Q: One phenylalanine on a helix of this target, a bacterial Sel1 repeat family protein, has nanobody side chains from both CDR1 and CDR2 gathered around it.

The target sequence is: MILADYIAGEEANQRGDRQTAFQEFYAAAQKGDGRAYGKLGSMYLYGLGTKKDYHQAYIWFHMGYLTGERESERFRDAASSMMNRKEYLKAVDAAEIQRVKLNLGTEPPQQMPPKPNR

The starting nanobody is: DVQLVESGGGSVQAGGSLRLSCAASGKLSYSVVHGWFRQAPGKEREGVAAGIEAFNMLYYADSVKGRFTVSLDNAENTVYLQMNSLKPEDTALYYCAADTRPPGRMYKPENYDYWGQGTQVTVSS

Here is the predicted structure of the unmutated complex.
């Protein structure tokens, strides 16, 4: 199955069209395309094509982490370091809601080789 | 010893092209955010382009969008800046930088810990 949103997002990213890239990666992530989770998280973290938002960055990096995207944990933790405790606890709650919505497991794959490509 | 080494600068006429390279060595081969900056005489250093290597996410300043392209070569630990349709106002000392701190604005020089020596780009009318 080809997810046109992700491909369009990557094309927009390559040409520097940050707003289109954000819209397409956001759509792909909402449809459960795990390739978009870390990209969307980084767009929120750095304010690329959207307003910088550490709460949203945390959520999407956590989704990436849960799918085994190893860099997503590091960047999720970077986002959390920019939030006070109250903000952090809200982000944790929101990430749990998003995890359930995407039907993801509660833990990443254990320390195993990366899954073969999709 | 760790280094960022720029190359590819030079003099060209307006409308010309140059390709800058930034090779990373030592622990900088593991950096996940690289930036390109430039500084013209009497002006502040400004962000030009950047890449988040972990997610292949790219940033361009509005003044260079459509003319400059960043690319990443993970196998060679090298970041490139392809500069097309050069204008005299692009004349500056160009720097490569690597960000190992928690995230900040990618175009802000104070967020970067490591810097190259700079390579001069001169665009004549």
């Amino acid at each position: 199955m080809i997810l046109a949103d992700y491909i369009a997002g990557e094309e927009a990213n390559q040409r520097g069209d940050r707003q289109t890239a954000f819209q397409e990666f956001y759509a792909a992530a909402q449809k459960g395309d795990g390739r978009a989770y870390g990209k969307l998280g980084s767009m929120y973290l750095y304010g690329l094509g959207t307003k910088k938002d550490y709460h949203q960055a945390y959520i999407w990096f956590h989704m990436g982490y849960l799918t085994g995207e190893r860099e997503s944990e590091r960047f999720r933790d970077a986002a959390s370091s920019m939030m006070n405790r109250k903000e952090y606890l809200k982000a944790v709650d929101a990430a749990e809601i998003q995890r359930v919505k995407l039907n993801l497991g509660t833990e990443p794959p254990q320390q195993m080789p990366p899954k073969p490509n999709r | 010893d760790v280094q960022l080494v720029e190359s590819g600068g030079g003099s060209v006429q307006a409308g010309g092209s140059l390709r800058l390279s930034c090779a990373a060595s030592g622990k900088l081969s593991y950096s996940v955010v690289h930036g390109w900056f430039r500084q013209a005489p009497g002006k502040e250093r400004e962000g030009v382009a950047a890449g988040i290597e972990a997610f292949n996410m790219l940033y361009y300043a509005d003044s260079v969008k459509g003319r400059f392209t960043v690319s990443l070569d993970n196998a060679e630990n090298t970041v490139y800046l392809q500069m097309n349709s050069l204008k005299p106002e692009d004349t500056a000392l160009y720097y490569c930088a690597a960000d190992t701190r928690p995230p900040g604005r990618m175009y802000k020089p104070e967020n970067y810990d490591y810097w190259g020596q700079g390579t001069q780009v001169t665009v004549s009318s």

How do the two meet?

A: All structures and binding outcomes here are computed predictions, not measurements. Numbering runs sequentially along each chain, without an antibody scheme. That phenylalanine is target Phe75, touched by binder Val32, Ile52, Ala54 and Phe55. CDR2 continues past target Lys39 and Asn13 towards Arg18, while CDR3 lies near target Leu45 and Tyr46. Each variant is compared with the baseline, the best design so far.

Q: Binder Tyr59 rests against target Arg18 and Leu48. Is binding impaired by Y59R?

A: Yes, it is predicted to be severely impaired. No reliable pose emerges, so the new contacts are unknown. Placing a positive charge beside target Arg18 may be to blame.

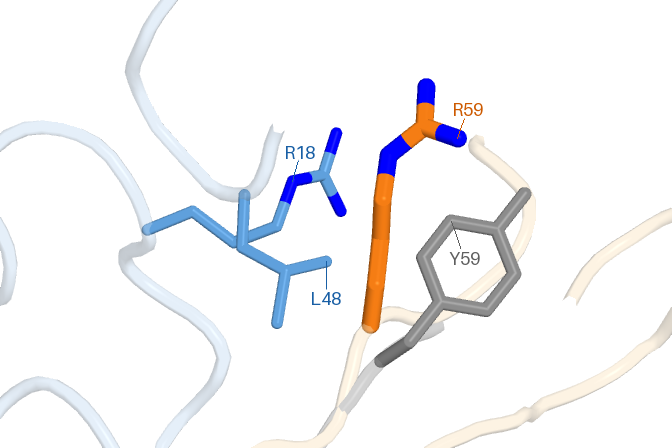
Y59R is laid onto the earlier pose near target Arg18 and Leu48, with the old side chain gray, the new one orange and target residues blue. In every panel, a dashed line is a polar contact in that particular model; some don't hold up in repeat predictions, and the text doesn't count them.

Q: Binder Leu58 touches target Gln14, and its backbone hydrogen-bonds to Asn13. Does L58T tend to improve or spoil binding?

A: It tends to spoil it in the prediction. Thr58 keeps the backbone bond and adds a bond to the backbone of target Asn13, but gives up the Gln14 packing, which may be worth more.

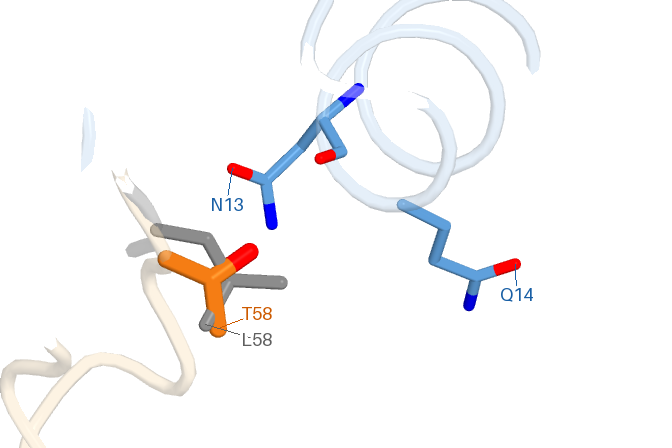
L58T is shown with target Asn13 and Gln14.

Q: Binder Met57 sits among target Asn13, Phe25, Lys39 and Met43. Which way does M57I shift affinity?

A: Upward; predicted affinity rises, and this becomes the baseline. Ile57 keeps those neighbours except Asn13, and binder Pro103 leaves target Ala78. No added contact explains the gain, though a less flexible hydrophobic side chain may cost less to hold in place.

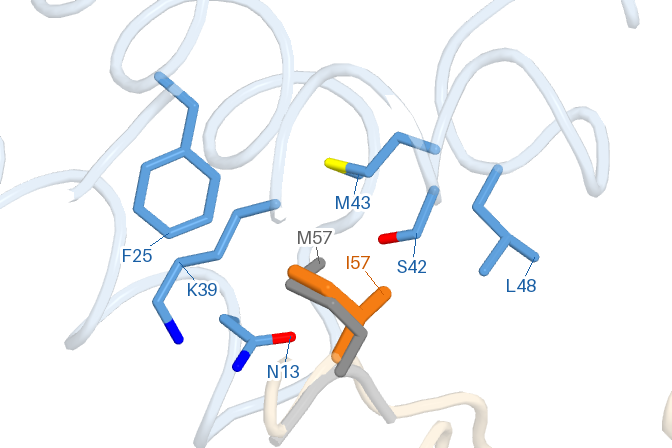
M57I is shown among target Asn13, Phe25, Lys39 and Met43.

Q: Binder Ile52 touches target Ser42, Tyr46 and Phe75, and binder Arg105 is near target Lys52. Does the I52L+R105S variant lose affinity?

A: No, it gains predicted affinity, and both mutations are carried forward. Leu52 retains target Tyr46 and Phe75, while Ser105 has no lasting contact. Repulsion from target Lys52 is removed, and binder Lys65 is no longer close to target Arg18. That relief may help, but neither mutation is isolated.

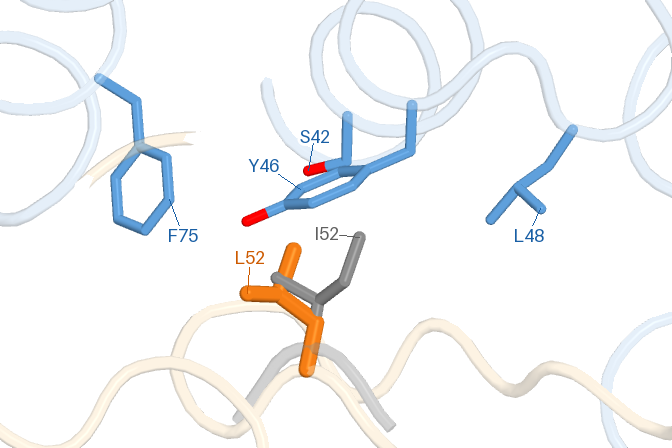
I52L is shown with target Ser42, Tyr46, Leu48 and Phe75.

Q: Binder Phe55 nestles among target Gly38, Lys39, Phe61, Glu69, Glu71 and Phe75, and binder Leu58 lies against target Asn13 and Gln14. Does the nanobody bind better with F55W+L58S?

A: No, it is predicted to bind far worse. Trp55 keeps the pocket contacts, reaches target Ser72 and hydrogen-bonds to Glu69. However, Ser58 lets go, and binder Ala54, Ile57 and Tyr60 lose some packing. The larger ring may displace CDR2, the missing leucine may loosen it, or both.

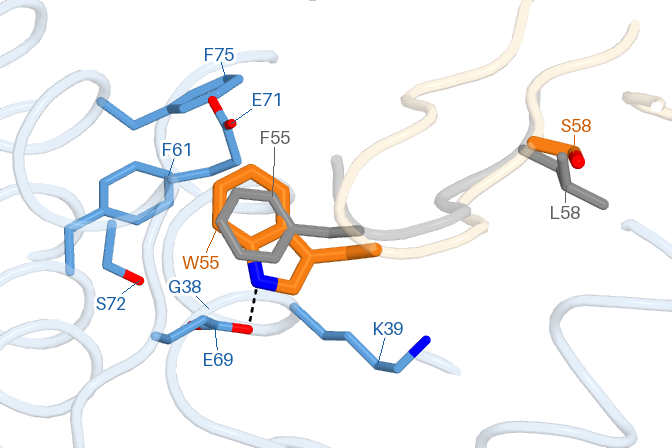
F55W+L58S is shown with target Lys39, Phe61, Glu69, Ser72 and Phe75.

Q: Binder Asn56 hydrogen-bonds to target Glu10 and Asn13, binder Tyr59 leans on target Arg18, and binder Gly104 grazes target Tyr46 and Lys52. Is N56D+Y59R+G104R favourable or unfavourable for binding?

A: Unfavourable, as modelled. Asp56 gains a hydrogen bond to target Gln14 but sits near Glu10, and Arg59 sits near target Arg18, so like charges plausibly repel at both spots. Arg104 only skims target Tyr46, and binder Tyr60 loses its backbone bond to target Arg18.

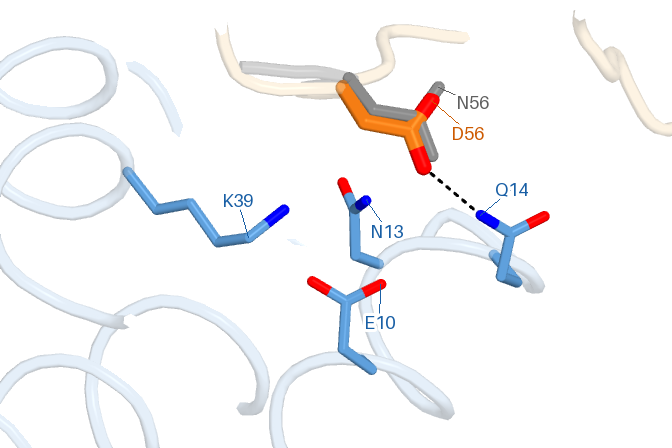
N56D is shown with target Glu10, Asn13, Gln14 and Lys39.

Q: Binder Val32 touches target Phe75, and binder Phe55 fills the adjoining pocket. Is binding impaired by V32A+F55Y?

A: No, it is predicted to be roughly preserved, and the baseline stays. Ala32 loses contact, while Tyr55 trades packing against target Glu69 and Glu71 for hydrogen bonds to Ser72. Binder Ser31 now meets target Phe75, so gains may offset losses.

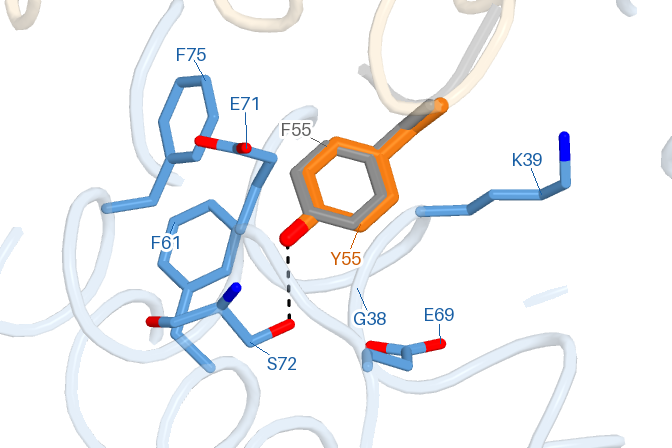
F55Y is shown with target Lys39, Phe61, Ser72 and Phe75.

Q: Binder Tyr30, His34 and Glu53 have no consistent contact with the target. Does Y30S+H34L+E53S tend to improve or spoil binding?

A: It tends to improve predicted binding, and all three join the baseline. Ser30 touches and hydrogen-bonds to target Glu71, while Leu34 and Ser53 make no stable contact. Binder Ser31 settles against target Arg74 and Phe75, and binder Thr100 gains a backbone bond to Arg74, though binder Val32 leaves Phe75. The loops may seat better, but no single mutation can take the credit.

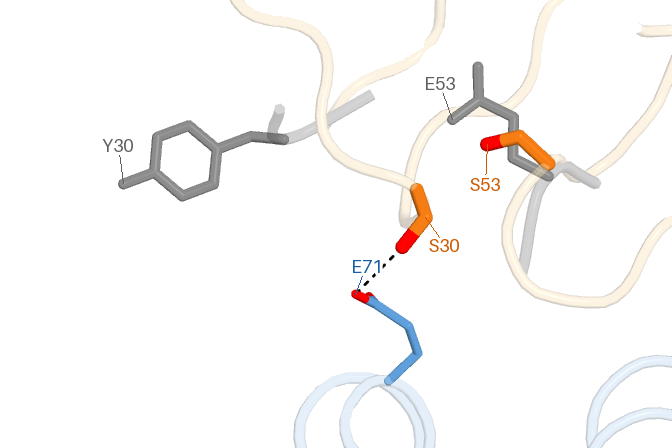
Y30S+E53S is shown near target Glu71, with the old binder laid onto the new pose.

Q: Binder Leu52 now rests on target Phe75. In which direction does L52R shift affinity?

A: Downward; predicted affinity drops sharply, and the nanobody cannot be placed with confidence. A long, charged side chain probably suits this aromatic patch poorly.

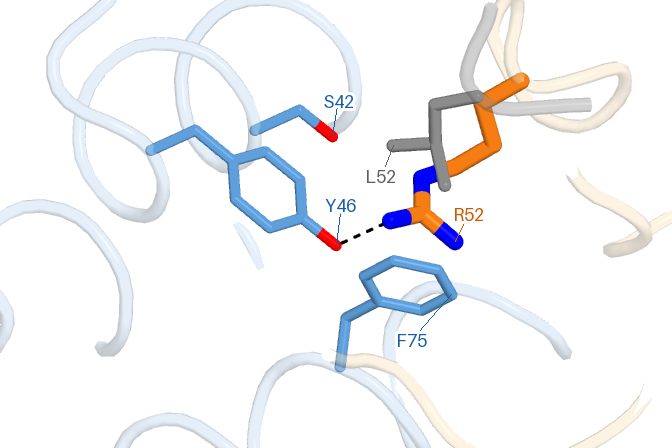
L52R is shown with target Ser42, Tyr46 and Phe75.

Q: In CDR3, Arg101 has no stable target partner, and Pro102 touches target Phe75. Does the R101S+P102L variant lose affinity?

A: No, predicted affinity is about the same, so the baseline stands. Ser101 stays unengaged, and Leu102 spreads across target Arg74, Phe75 and Ala78. Binder Ser31 and Thr100 lose their hold on Arg74, which may cancel the extra packing.

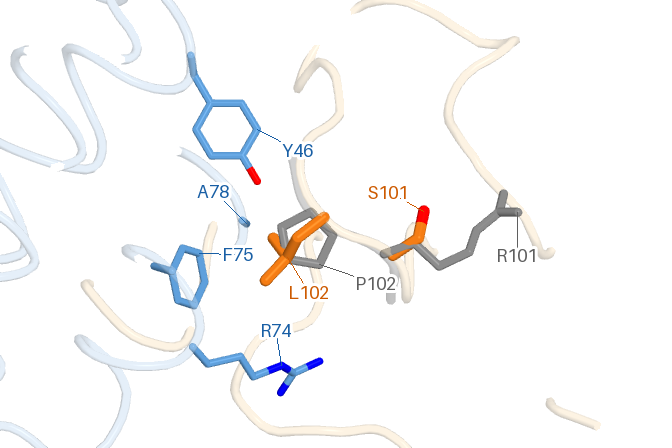
R101S+P102L is shown with target Tyr46, Arg74, Phe75 and Ala78.

Q: Binder Tyr59 now only brushes target Arg18 and Leu48, while binder Thr100 has its backbone bond to target Arg74. Is binding better with Y59N+T100S?

A: No, it is computed to be worse. Asn59 hydrogen-bonds to target Arg18 and touches Leu48, but binder Tyr60 loses its backbone bond to Arg18, and Ser100 scarcely reaches target Arg74. The new contacts seem a poor exchange for those backbone anchors.

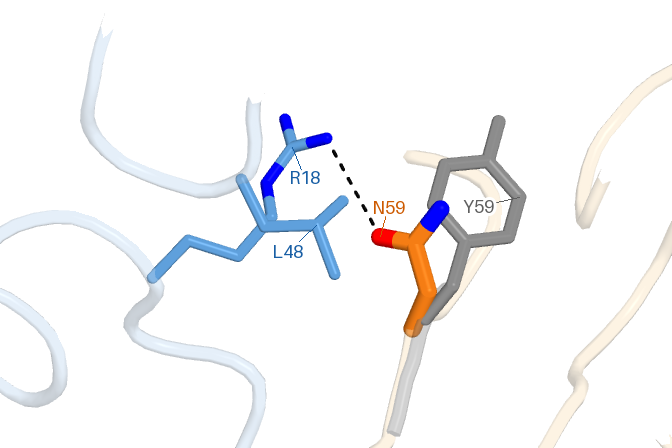
Y59N is shown with target Arg18 and Leu48.

Q: Binder Ile57 sits against target Lys39, Ser42 and Met43, and binder Pro103 against target Leu45, Ala78 and Met82. Is I57Y+P103T favourable or unfavourable?

A: Strongly unfavourable in the prediction, with no dependable pose to inspect. Tyrosine may be too bulky for the isoleucine's niche, though losing the proline could also contribute.

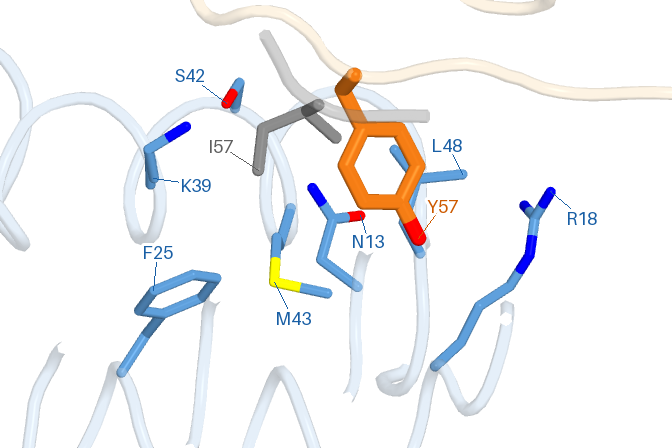
I57Y is shown among target Phe25, Lys39, Ser42 and Met43.

Q: Take binder Pro103 alone, on that patch of target Leu45, Ala78 and Met82. Is binding impaired by P103I?

A: No, modelled binding is about preserved, and the baseline is unchanged. Ile103 keeps target Ala78 and Met82 but not Leu45, and binder Ser31 and Thr100 lose their contacts with target Arg74. The patch appears to accept another nonpolar side chain without rewarding it.

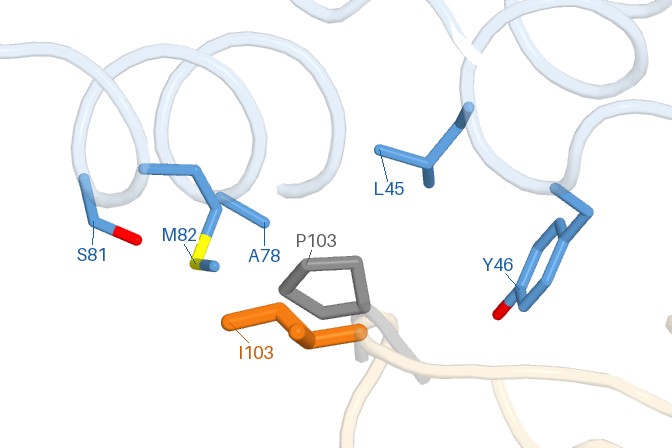
P103I is shown with target Leu45, Ala78 and Met82.

Q: Binder Asn56 bonds to target Glu10 and Asn13, binder Ile57 occupies its niche by target Met43, and binder Ser105 grazes target Tyr46. Does N56S+I57N+S105T tend to improve or spoil binding?

A: It is expected to spoil it badly. Ser56 keeps the backbone bond to target Asn13 but loses Glu10. Asn57 bonds to the backbone of target Lys39 yet forfeits the isoleucine's packing, and Thr105 remains peripheral. A polar group in a largely hydrophobic niche is a plausible cause, alongside the lost Glu10 bond.

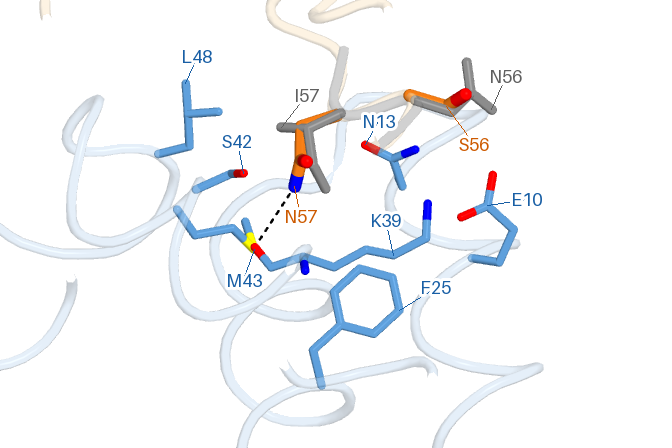
N56S+I57N is shown with target Glu10, Asn13, Lys39 and Met43.

Q: Binder Gly104 makes only glancing contact with target Tyr46 and Lys52. Which way does G104L move affinity?

A: Downward; predicted affinity drops. Leu104 reaches target Met82, but binder Ser30 loses target Glu71, and binder Ser31 loses target Arg74. Extra bulk in CDR3 may shift the nanobody enough to loosen CDR1.

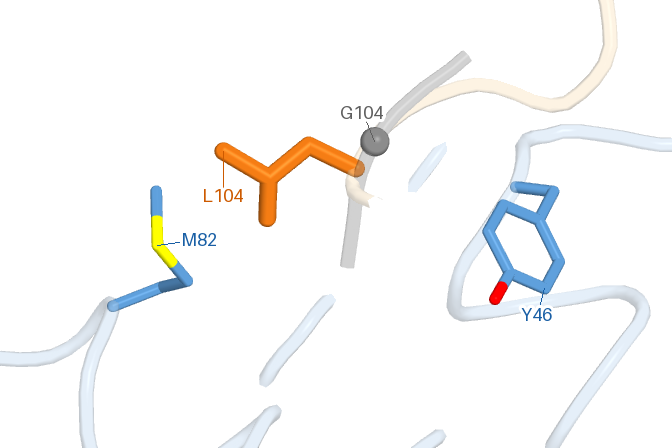
G104L is shown with target Tyr46 and Met82.

Q: Binder Ser30 bonds to target Glu71, binder Leu52 touches target Phe75, and binder Ser105 skims target Tyr46. Does the S30T+L52Y+S105N variant lose affinity?

A: Yes, a large loss is predicted. Thr30 keeps the hydrogen bond, Tyr52 covers target Ser42, Tyr46 and Phe75, and Asn105 just brushes target Lys52. Meanwhile binder Ser31, Ala54 and Asn56 lose target Arg74, Phe75 and Glu10, respectively. The tyrosine may crowd its neighbours, although its effect is not isolated.

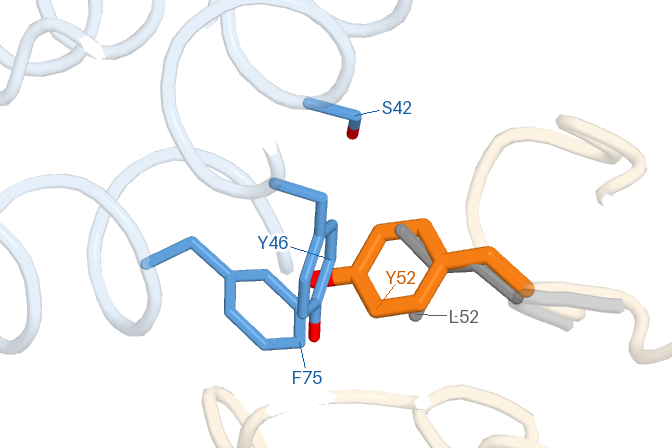
L52Y is shown with target Ser42, Tyr46 and Phe75.

Q: Binder Ser31 bonds to target Glu71 and touches Arg74 and Phe75, while binder Leu58 holds target Asn13 and Gln14. Does the nanobody bind better with S31G+L58P?

A: No, far worse by prediction. Gly31 has only a backbone bond to target Arg74. Pro58 hardly meets the target and loses the bond to Asn13, possibly because proline has no backbone NH to donate. Binder Asn56 also loses target Glu10, and either mutation could contribute.

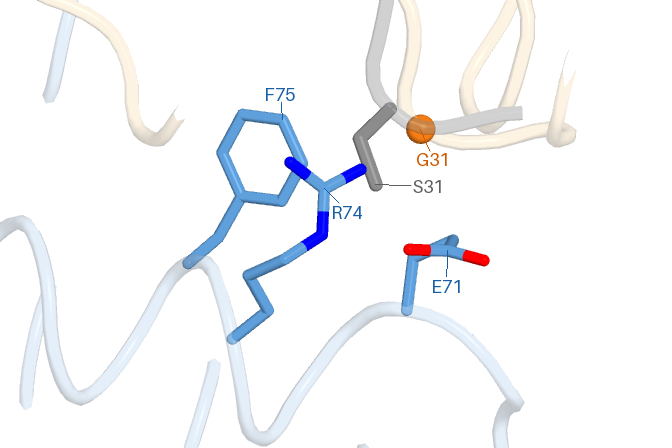
S31G is shown with target Glu71, Arg74 and Phe75.

Q: Which design comes out best overall?

A: The baseline carrying Y30S+H34L+I52L+E53S+M57I+R105S. It is predicted to bind far better than the starting nanobody, and its interface is modelled with confidence.

Its sequence is: DVQLVESGGGSVQAGGSLRLSCAASGKLSSSVVLGWFRQAPGKEREGVAAGLSAFNILYYADSVKGRFTVSLDNAENTVYLQMNSLKPEDTALYYCAADTRPPGSMYKPENYDYWGQGTQVTVSS

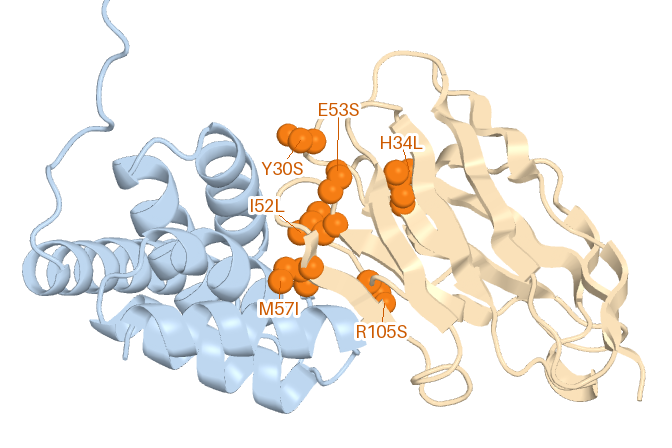
The whole final complex is shown with the target pale blue, the binder pale orange and the side chains that differ from the start as orange spheres.

Q: What does this target want from a binder?

A: The predictions favour a closely fitted hydrophobic core in CDR2: Leu52 on target Phe75, Phe55 in the pocket by target Phe61, and Ile57 against target Lys39, Ser42 and Met43. Positions 52 and 57 seem to want medium aliphatic side chains, while 55 tolerates tyrosine, at least alongside V32A. Binder Asn56 supplies a neutral partner for target Glu10, and binder Leu58 combines packing on target Gln14 with a backbone bond to Asn13. Framework Tyr60 and Asp62 hold target Arg18 through a backbone bond and a salt bridge.

Around that core, they favour small polar residues at binder positions 30 and 31 facing target Glu71, a nonpolar residue at 103 facing target Ala78 and Met82, and glycine at 104. Binder Val33 and Met106 cover target Tyr46.

They argue against like charges near target Glu10 or Arg18, arginine at binder position 52, and replacing binder Leu58. Tyrosine at 52 or 57, tryptophan at 55 and asparagine at 57 are also suspect, though seen only in combinations. An added contact tends not to pay when existing ones are lost to make room for it.